# Tuning a minibinder against integration host factor subunit beta

The target is integration host factor subunit beta from Bacteroidales.

Target sequence: MTKNDIAVELCKRIPDLPKSTALHVVDGVTDILADAFDRGENVYLRGFGTMEVKTTKKKKARNINAGTTVVVPAQRIVKFKLSNQLKNRMNND

Starting binder sequence: MSEDTEDLIKGLIVGLGLWLIAEMNGDYEEAAETLEAIIKYLRKKAKNNPKIKGLVEFLEELLKEIKKKAEESS

The two are predicted to dock like this:
Amino acid sequence: MTKNDIAVELCKRIPDLPKSTALHVVDGVTDILADAFDRGENVYLRGFGTMEVKTTKKKKARNINAGTTVVVPAQRIVKFKLSNQLKNRMNND
Amino acid sequence: MSEDTEDLIKGLIVGLGLWLIAEMNGDYEEAAETLEAIIKYLRKKAKNNPKIKGLVEFLEELLKEIKKKAEESS
């Protein structure tokens, strides 16, 4: 699924939204988020949650058949943490 | 800015963010679980708001794609 595919689905469901505008929104939002993640910056969305940038630990993995060791480097990953407010509403329903 | 407009914008950012996070991490199952929670919350708001209803329908389509990827990656 491409950004263009996402923009098509978005403009189908949001009235009065031209496809070209939908594509600009999709591109803009994903570019902003990707740039923030590249800088190691968390993204806070009050009432919904937080996109948190984390660093995995460097690890070694074995290839038992070949007897070799593969090094998996430390990587930045992003986790989404639901807000406590949203979690509480889910649990109360 | 109205609360409904704020929810529309934040919901869109969350949906696109979860799609991007799934693509970056290669972990589509976690993204799908999180997106399901977001959709459930927004459905309650969508009852009286056509803009939020449209957002929910968009997020449900996005969820189908993420779930498809999760099964392909398992």
């Amino acid at each position: 699924m491409t950004k263009n595919d996402i923009a098509v689905e978005l403009c189908k469901r949001i009235p009065d939204l031209p496809k070209s505008t939908a594509l600009h929104v999709v591109d803009g939002v994903t570019d902003i988020l990707a740039d923030a993640f590249d800088r190691g910056e968390n993204v806070y969305l009050r009432g919904f949650g937080t996109m948190e940038v984390k660093t995995t630990k460097k690890k070694k993995a074995r290839n038992i058949n070949a007897g070799t060791t593969v090094v998996v480097p430390a990587q930045r990953i992003v986790k989404f943490k639901l807000s406590n407010q949203l979690k509480n509403r889910m649990n109360n329903d | 800015m109205s609360e409904d407009t704020e929810d529309l914008i934040k919901g869109l950012i969350v949906g696109l963010g979860l799609w991007l996070i799934a693509e970056m991490n290669g972990d589509y199952e976690e993204a799908a679980e999180t997106l399901e929670a977001i959709i459930k919350y927004l459905r309650k708001k969508a009852k009286n708001n056509p803009k939020i209803k449209g957002l929910v329908e968009f997020l449900e389509e996005l969820l189908k794609e993420i779930k498809k990827k999760a099964e392909e990656s398992s």

All structures and effects on binding described here come from computational prediction, not from laboratory measurement.

## Trial 1: Lys10→Val, Leu16→Asn, Glu61→Arg

Together, Lys10→Val, Leu16→Asn and Glu61→Arg are predicted to impair binding severely. In the binder's first helix, Leu16 rests against target Val26 and Val29, whereas Asn16 hydrogen-bonds to target Thr30, probably a poor exchange for that nonpolar contact. Val10 cannot keep the lysine's hydrogen bond to the backbone of target Arg46, and Arg61 forfeits a salt bridge to target Arg13. Any of these losses could matter. The starting design remains the current lead.

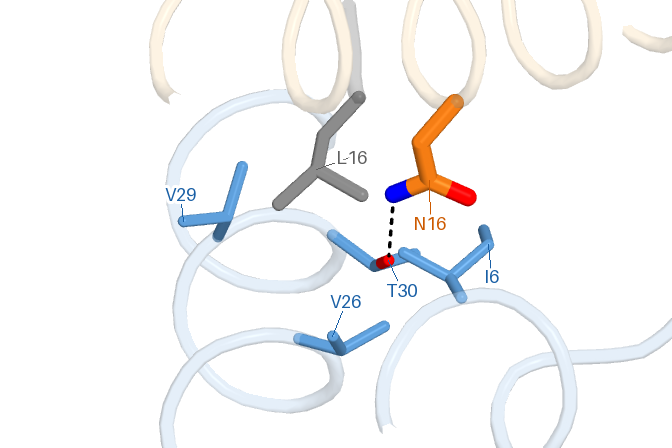
Leu16→Asn, with the old side chain in gray, the new one in orange, and target Ile6, Val26, Val29 and Thr30 in blue. Here and below, any dashes link polar atoms that lie close in one sampled model; some don't hold up in repeat predictions, and the text doesn't count them.

## Trial 2: Leu20→Ile, Phe58→Met

With Leu20→Ile and Phe58→Met, the design is predicted to bind more weakly. Ile20 keeps target Leu33 and Phe37 but trades Ala34 for Thr30. On the binder's third helix, Phe58 spans target Ile6, Glu9, Leu10 and Arg13, while methionine reaches only Arg13. Binder Trp19 also loses target Lys3 and Ile6. Thinner coverage of this target helix may explain the result, and neither change is kept.

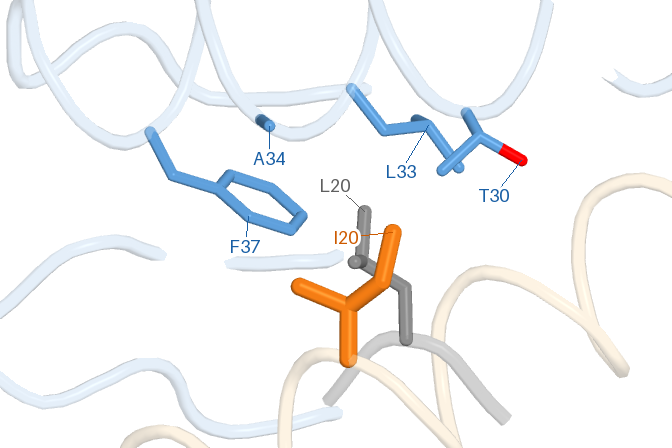
Leu20→Ile beside target Thr30, Leu33, Ala34 and Phe37.

## Trial 3: Ile13→Thr, Lys44→Phe

Ile13→Thr and Lys44→Phe leave predicted binding about the same. Thr13 retains target Leu33 and Leu45 and adds Val29, perhaps because threonine is branched like isoleucine and still offers a methyl group. On the binder's second helix, position 44 switches partners from target Asp93 to Arg89. The current lead stands.

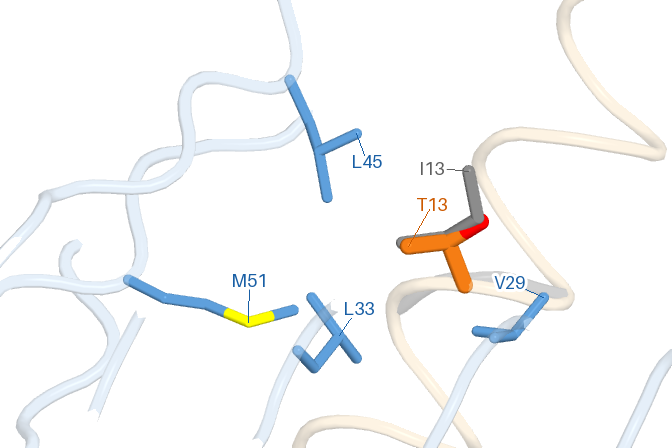
Ile13→Thr among target Val29, Leu33, Leu45 and Met51.

## Trial 4: Lys10→Leu, Val14→Ala, Glu65→Asp

The combination of Lys10→Leu, Val14→Ala and Glu65→Asp is predicted to improve binding. Binder Leu10 gives up the hydrogen bond to the target's Arg46 backbone but lies against Leu45, Arg46 and Phe48. The smaller Ala14 keeps target Phe80 and lets go of Phe48. On the third helix, Asp65 stays beside target Met1 and gains a hydrogen bond to its backbone.

Broader nonpolar contact at position 10 and the new hydrogen bond are plausible contributors, though their effects cannot be separated. All three changes pass into the current lead.

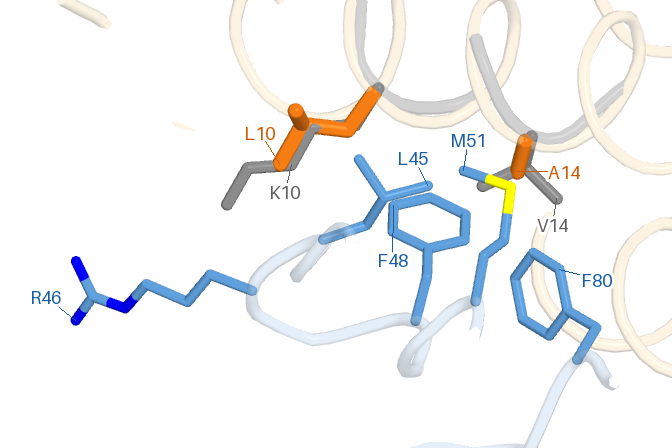
Lys10→Leu and Val14→Ala with target Leu45, Arg46, Phe48, Met51 and Phe80.

## Trial 5: Glu30→Gln, Leu42→Asn, Leu62→Glu

A variant carrying Glu30→Gln, Leu42→Asn and Leu62→Glu is predicted to bind far more weakly. It cannot be placed reliably on the target, so only the old contacts offer clues. Binder Glu30 forms a salt bridge with target Lys79, while the leucines at 42 and 62 meet target Phe48 and Ile6, respectively. Making both leucines polar could spoil those hydrophobic contacts or destabilize the binder's own fold. The changes are dropped.

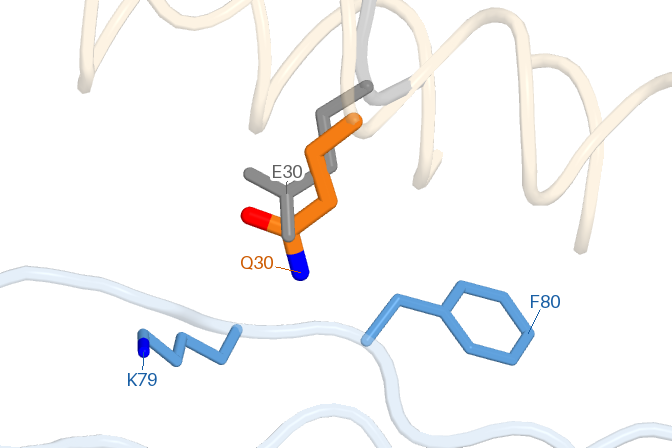
Glu30→Gln near target Lys79 and Phe80.

## Trial 6: Leu8→Phe, Lys40→Arg, Glu61→Val

Leu8→Phe, Lys40→Arg and Glu61→Val yield a design predicted to bind more tightly. Phe8 reaches Ile14 in a target loop, where leucine has no lasting contact, and Arg40 just grazes target Met90 and Asp93. Glu61 has mixed surroundings, pairing with target Arg13 but sitting near the negative charge of target Glu9. Valine removes both the attraction and the repulsion and settles against target Met1 and Glu9.

Added nonpolar contact and less charge conflict may outweigh the lost salt bridge. This variant becomes the current lead.

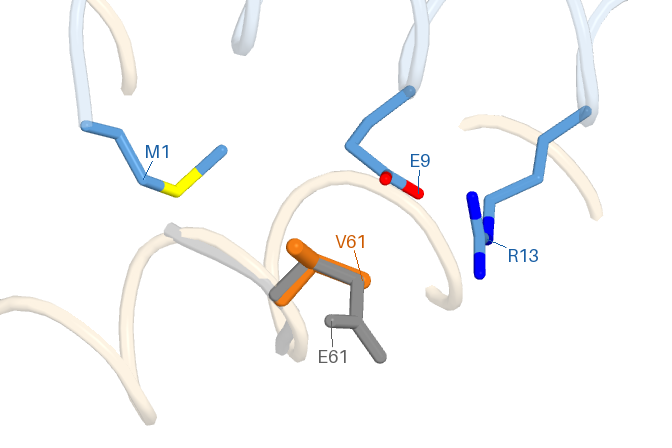
Glu61→Val with target Met1, Glu9 and Arg13.

## Trial 7: Phe8→Tyr, Glu30→Arg, Phe58→Met

Predicted binding hardly moves with Phe8→Tyr, Glu30→Arg and Phe58→Met. Tyr8 only brushes target Leu10 and Ile14, and Arg30 loses the salt bridge to target Lys79, suggesting that this ion pair is dispensable. Met58 gives up target Ile6 but covers Glu9, Leu10 and Arg13. That is a wider reach than in trial 2, so methionine's fit seems to depend on its surroundings. Nothing is carried forward.

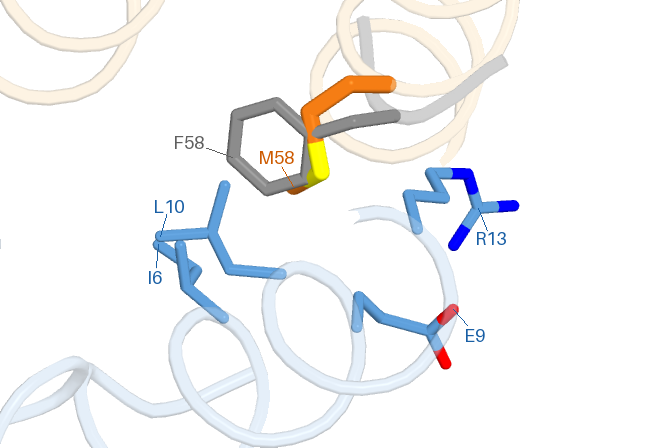
Phe58→Met against target Ile6, Glu9, Leu10 and Arg13.

## Trial 8: Ile13→Phe, Ile21→Lys, Phe58→Tyr

Introducing Ile13→Phe, Ile21→Lys and Phe58→Tyr is predicted to impair binding drastically. No trustworthy complex emerges. In the current lead, which stays in place, Ile21 nestles among target Phe37, Met51 and Val78, where burying a lysine's charge would probably be costly. Phe13 might also crowd target Val29 and Leu45, and Tyr58 adds a hydroxyl to a ring that lies against target Ile6 and Leu10.

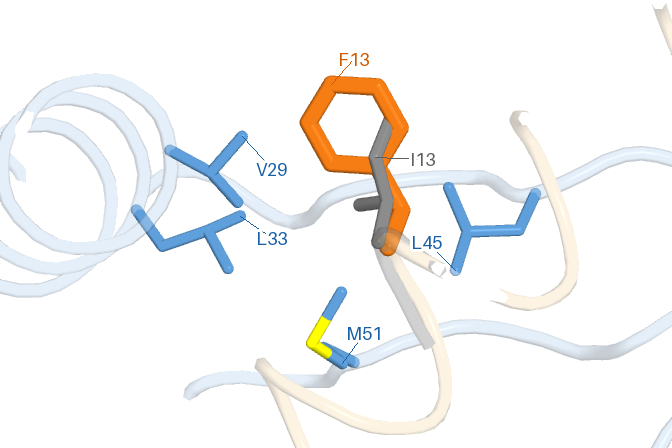
Ile13→Phe, with the variant superimposed on the earlier design's pose, near target Val29, Leu33, Leu45 and Met51.

## Trial 9: Glu6→Gln, Thr34→Val

The pair Glu6→Gln and Thr34→Val is predicted to leave binding essentially unchanged. Gln6 loses a salt bridge with target Arg46, another ion pair that appears to contribute little. Val34, close to threonine in shape, meets the same target residues, Phe80 and Leu82. The current lead is retained.

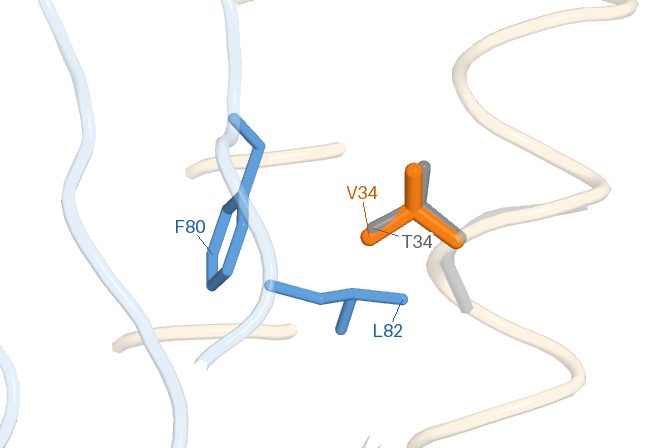
Thr34→Val next to target Phe80 and Leu82.

## Trial 10: Leu16→Thr, Trp19→Val, Asp65→Glu

After Leu16→Thr, Trp19→Val and Asp65→Glu, the design is predicted to bind much more weakly. Leu16's contact with target Val26 and Val29 gives way to faint contact with Val29 and Thr30. Val19 falls short of target Lys3 and Ile6, which the large tryptophan ring covers, and Glu65 loses the hydrogen bond to target Met1. Shrinking side chains on neighboring helical turns likely leaves this patch poorly filled. The variant is set aside.

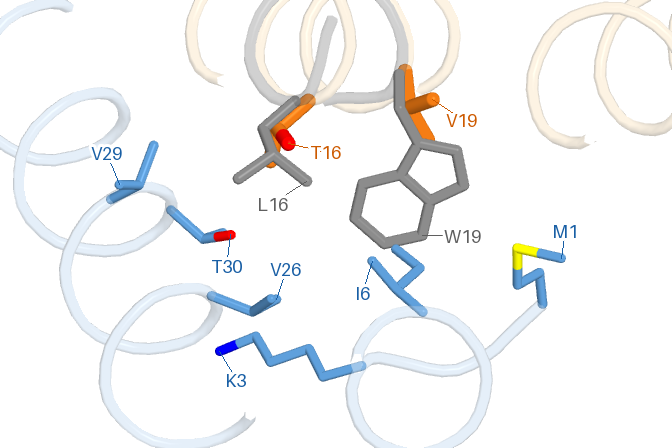
Leu16→Thr and Trp19→Val with target Met1, Lys3, Ile6, Val26, Val29 and Thr30.

## Trial 11: Leu20→Trp, Leu42→Ile

Leu20→Trp and Leu42→Ile are predicted to impair binding. The contacts do not explain why: Trp20 keeps target Thr30 and Ala34 and adds Leu33, while Ile42 still meets target Phe48. Target Leu82 merely shifts from binder Ala37 to Ile38. Touching more of the target need not mean fitting it better, and both leucines stay.

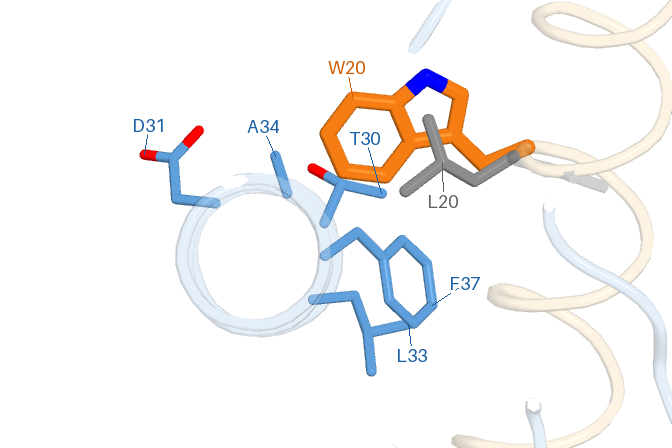
Leu20→Trp alongside target Thr30, Asp31, Leu33, Ala34 and Phe37.

## Trial 12: Leu10→Asn, Ser73→Ala

With Leu10→Asn and Ser73→Ala, the binder is predicted to hold on about as well as before. Asn10 stays against target Leu45 and Phe48 and restores the hydrogen bond to the Arg46 backbone, which may compensate for its smaller nonpolar surface. Binder position 73 makes no consistent target contact in either form. Neither change is adopted.

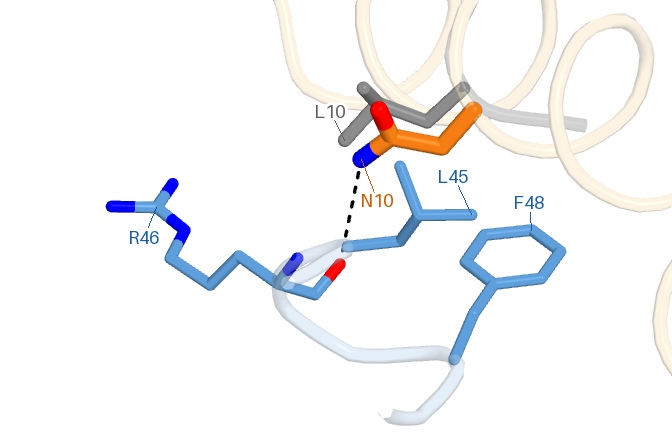
Binder Leu10→Asn beside target Leu45, Arg46 and Phe48.

## Trial 13: Glu30→Arg, Tyr41→Ile, Leu55→Asp

Combining Glu30→Arg, Tyr41→Ile and Leu55→Asp is predicted to impair binding greatly. Tyr41 lies across target Phe48 and Leu86, whereas isoleucine meets Leu86 and Arg89 and misses Phe48. Asp55 loses a light contact with target Ile14 and, being charged and a poor helix former, might unsettle the binder's third helix. Arg30 again breaks the bridge to target Lys79, but its tolerance in trial 7 makes the other changes likelier causes. The current lead is unchanged.

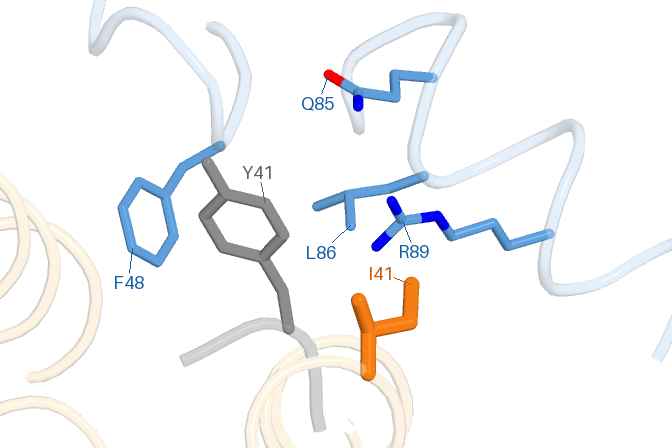
Tyr41→Ile with target Phe48, Gln85, Leu86 and Arg89.

## Trial 14: Pro50→Lys, Lys51→Met

Pro50→Lys and Lys51→Met are predicted to improve binding. Both sit near the start of the binder's third helix, facing a target loop. Lys51 only skims target Ile14, but methionine rests against both Ile14 and Pro15, and Lys50 adds a slight contact with that proline. A flexible, uncharged side chain plausibly suits this nonpolar loop, although removing the binder's proline may also matter. Both changes join the current lead.

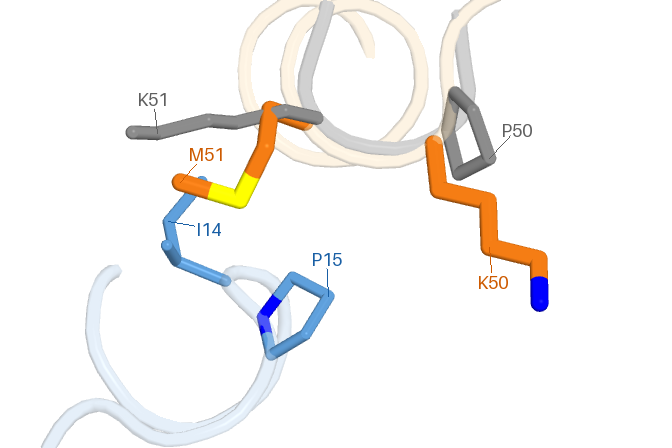
Lys51→Met and Pro50→Lys near target Ile14 and Pro15.

## Trial 15: Lys50→Arg, Phe58→Met, Leu62→Lys

The design with Lys50→Arg, Phe58→Met and Leu62→Lys is predicted to bind far more weakly. Its position on the target is too uncertain to read new contacts. In the current lead, Lys50 is peripheral, while Phe58 and Leu62 both cover target Ile6. Since Met58 is tolerated in trial 7, suspicion falls on the charge at 62, echoing trial 5, though neither charged replacement is tested alone. All three changes are discarded.

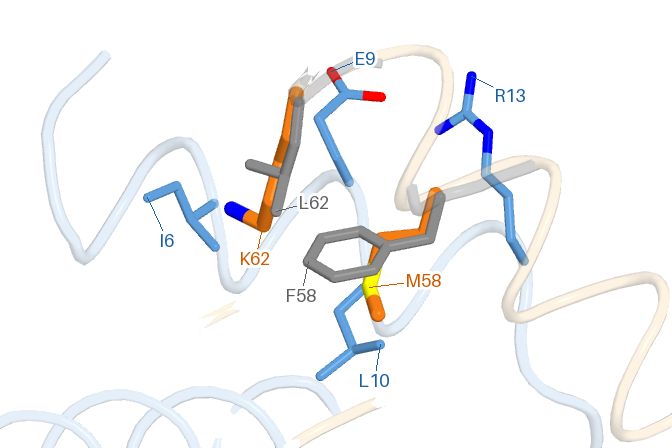
Phe58→Met and Leu62→Lys, with the variant overlaid on the earlier design's pose, beside target Ile6, Glu9, Leu10 and Arg13.

## Trial 16: Ala37→Ser, Ile38→Val, Asp65→Tyr

Ala37→Ser, Ile38→Val and Asp65→Tyr make little difference to predicted binding. Ser37 is still small and keeps target Leu82 and Met90, while the shorter Val38 holds target Phe48 but loses Phe80. Tyr65 lies against target Met1 without the backbone hydrogen bond, so that bond seems not to be essential. The current lead carries on without them.

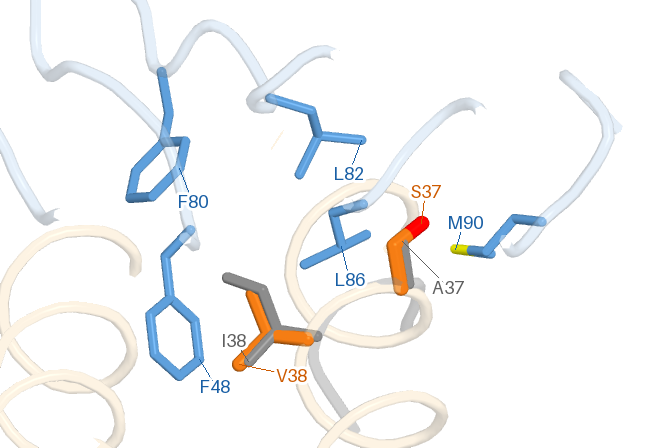
Ala37→Ser and Ile38→Val among target Phe48, Phe80, Leu82, Leu86 and Met90.

## Trial 17: Leu12→Ile, Lys69→Tyr

Leu12→Ile together with Lys69→Tyr is predicted to impair binding sharply. Binder Leu12 sits against target Leu10, which isoleucine scarcely reaches, perhaps because it branches closer to the backbone. Position 69 has only marginal contact with target Met1 before and after. These modest shifts do not account for so large an effect. Neither change is kept.

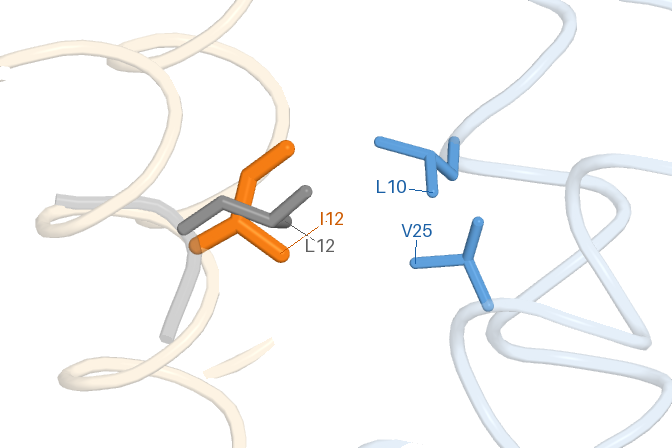
Leu12→Ile near target Leu10 and Val25.

## Trial 18: Glu3→Met, Leu16→Phe, Leu18→Ile

A binder bearing Glu3→Met, Leu16→Phe and Leu18→Ile is predicted to bind more weakly. Position 3 has no stable target partner either way, and Ile18 preserves contact with target Phe80. Phe16 keeps target Val26 and Val29 and adds Ile6, but binder Leu12 and Leu20, a turn to either side, lose target Leu10 and Ala34, respectively. The bulkier ring may be displacing its neighbors. The current lead holds.

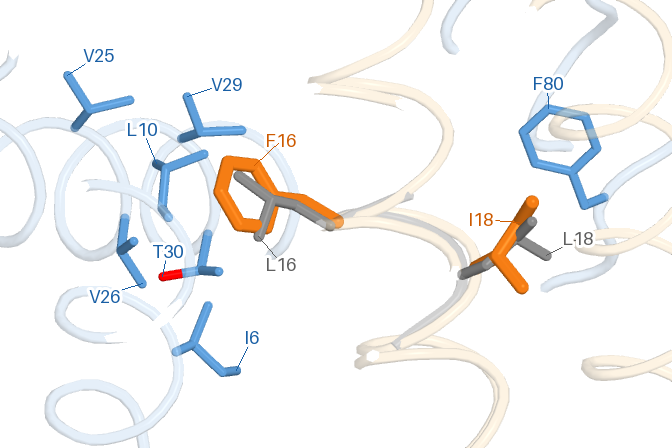
Leu16→Phe and Leu18→Ile with target Ile6, Leu10, Val25, Val26, Val29, Thr30 and Phe80.

## The final design

The best design comes from trial 14 and is predicted to bind far more tightly than the start, with a confidently modelled interface. It carries Leu8→Phe, Lys10→Leu, Val14→Ala, Lys40→Arg, Pro50→Lys, Lys51→Met, Glu61→Val and Glu65→Asp.

Final binder sequence: MSEDTEDFILGLIAGLGLWLIAEMNGDYEEAAETLEAIIRYLRKKAKNNKMIKGLVEFLEVLLKDIKKKAEESS

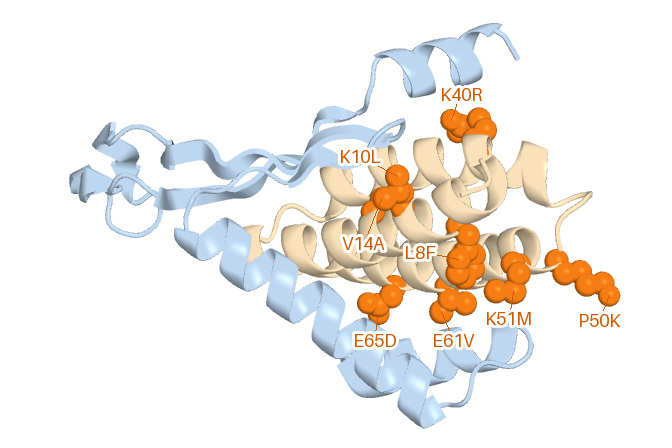
The whole final complex, with the target in pale blue, the binder in pale orange and side chains that differ from the start as orange spheres.

## What this target wants from a binder

The predictions favor a broad, closely fitted hydrophobic surface, though grouped changes make each position's role an inference. On the binder's first helix, they favor leucines at 12, 16 and 20, facing target Leu10 and the stretch from Val26 to Phe37. They also favor a large ring at 19 over target Lys3 and Ile6, and isoleucine at 21 against target Phe37, Met51 and Val78. On the second helix, Tyr41 and Leu42 cover target Phe48. On the third, Phe58 and a nonpolar residue at 62 cover target Ile6.

Around this core, predicted gains accompany binder Phe8 and Met51 against the target's Ile14 loop, and an uncharged Val61 beside target Glu9. Binder position 10 accepts leucine or asparagine, and positions 13, 34, 37 and 38 tolerate replacements of similar shape. The salt bridges from binder Glu6 and Glu30 appear optional.

The predictions argue against charges at binder positions 21, 55 and 62, polar residues at 16 and 42, and smaller side chains at 19 and 41. Hydrophobicity alone is not enough: every variant that replaces a leucine at 12, 16 or 20, even with isoleucine or an aromatic residue, is predicted to bind more weakly.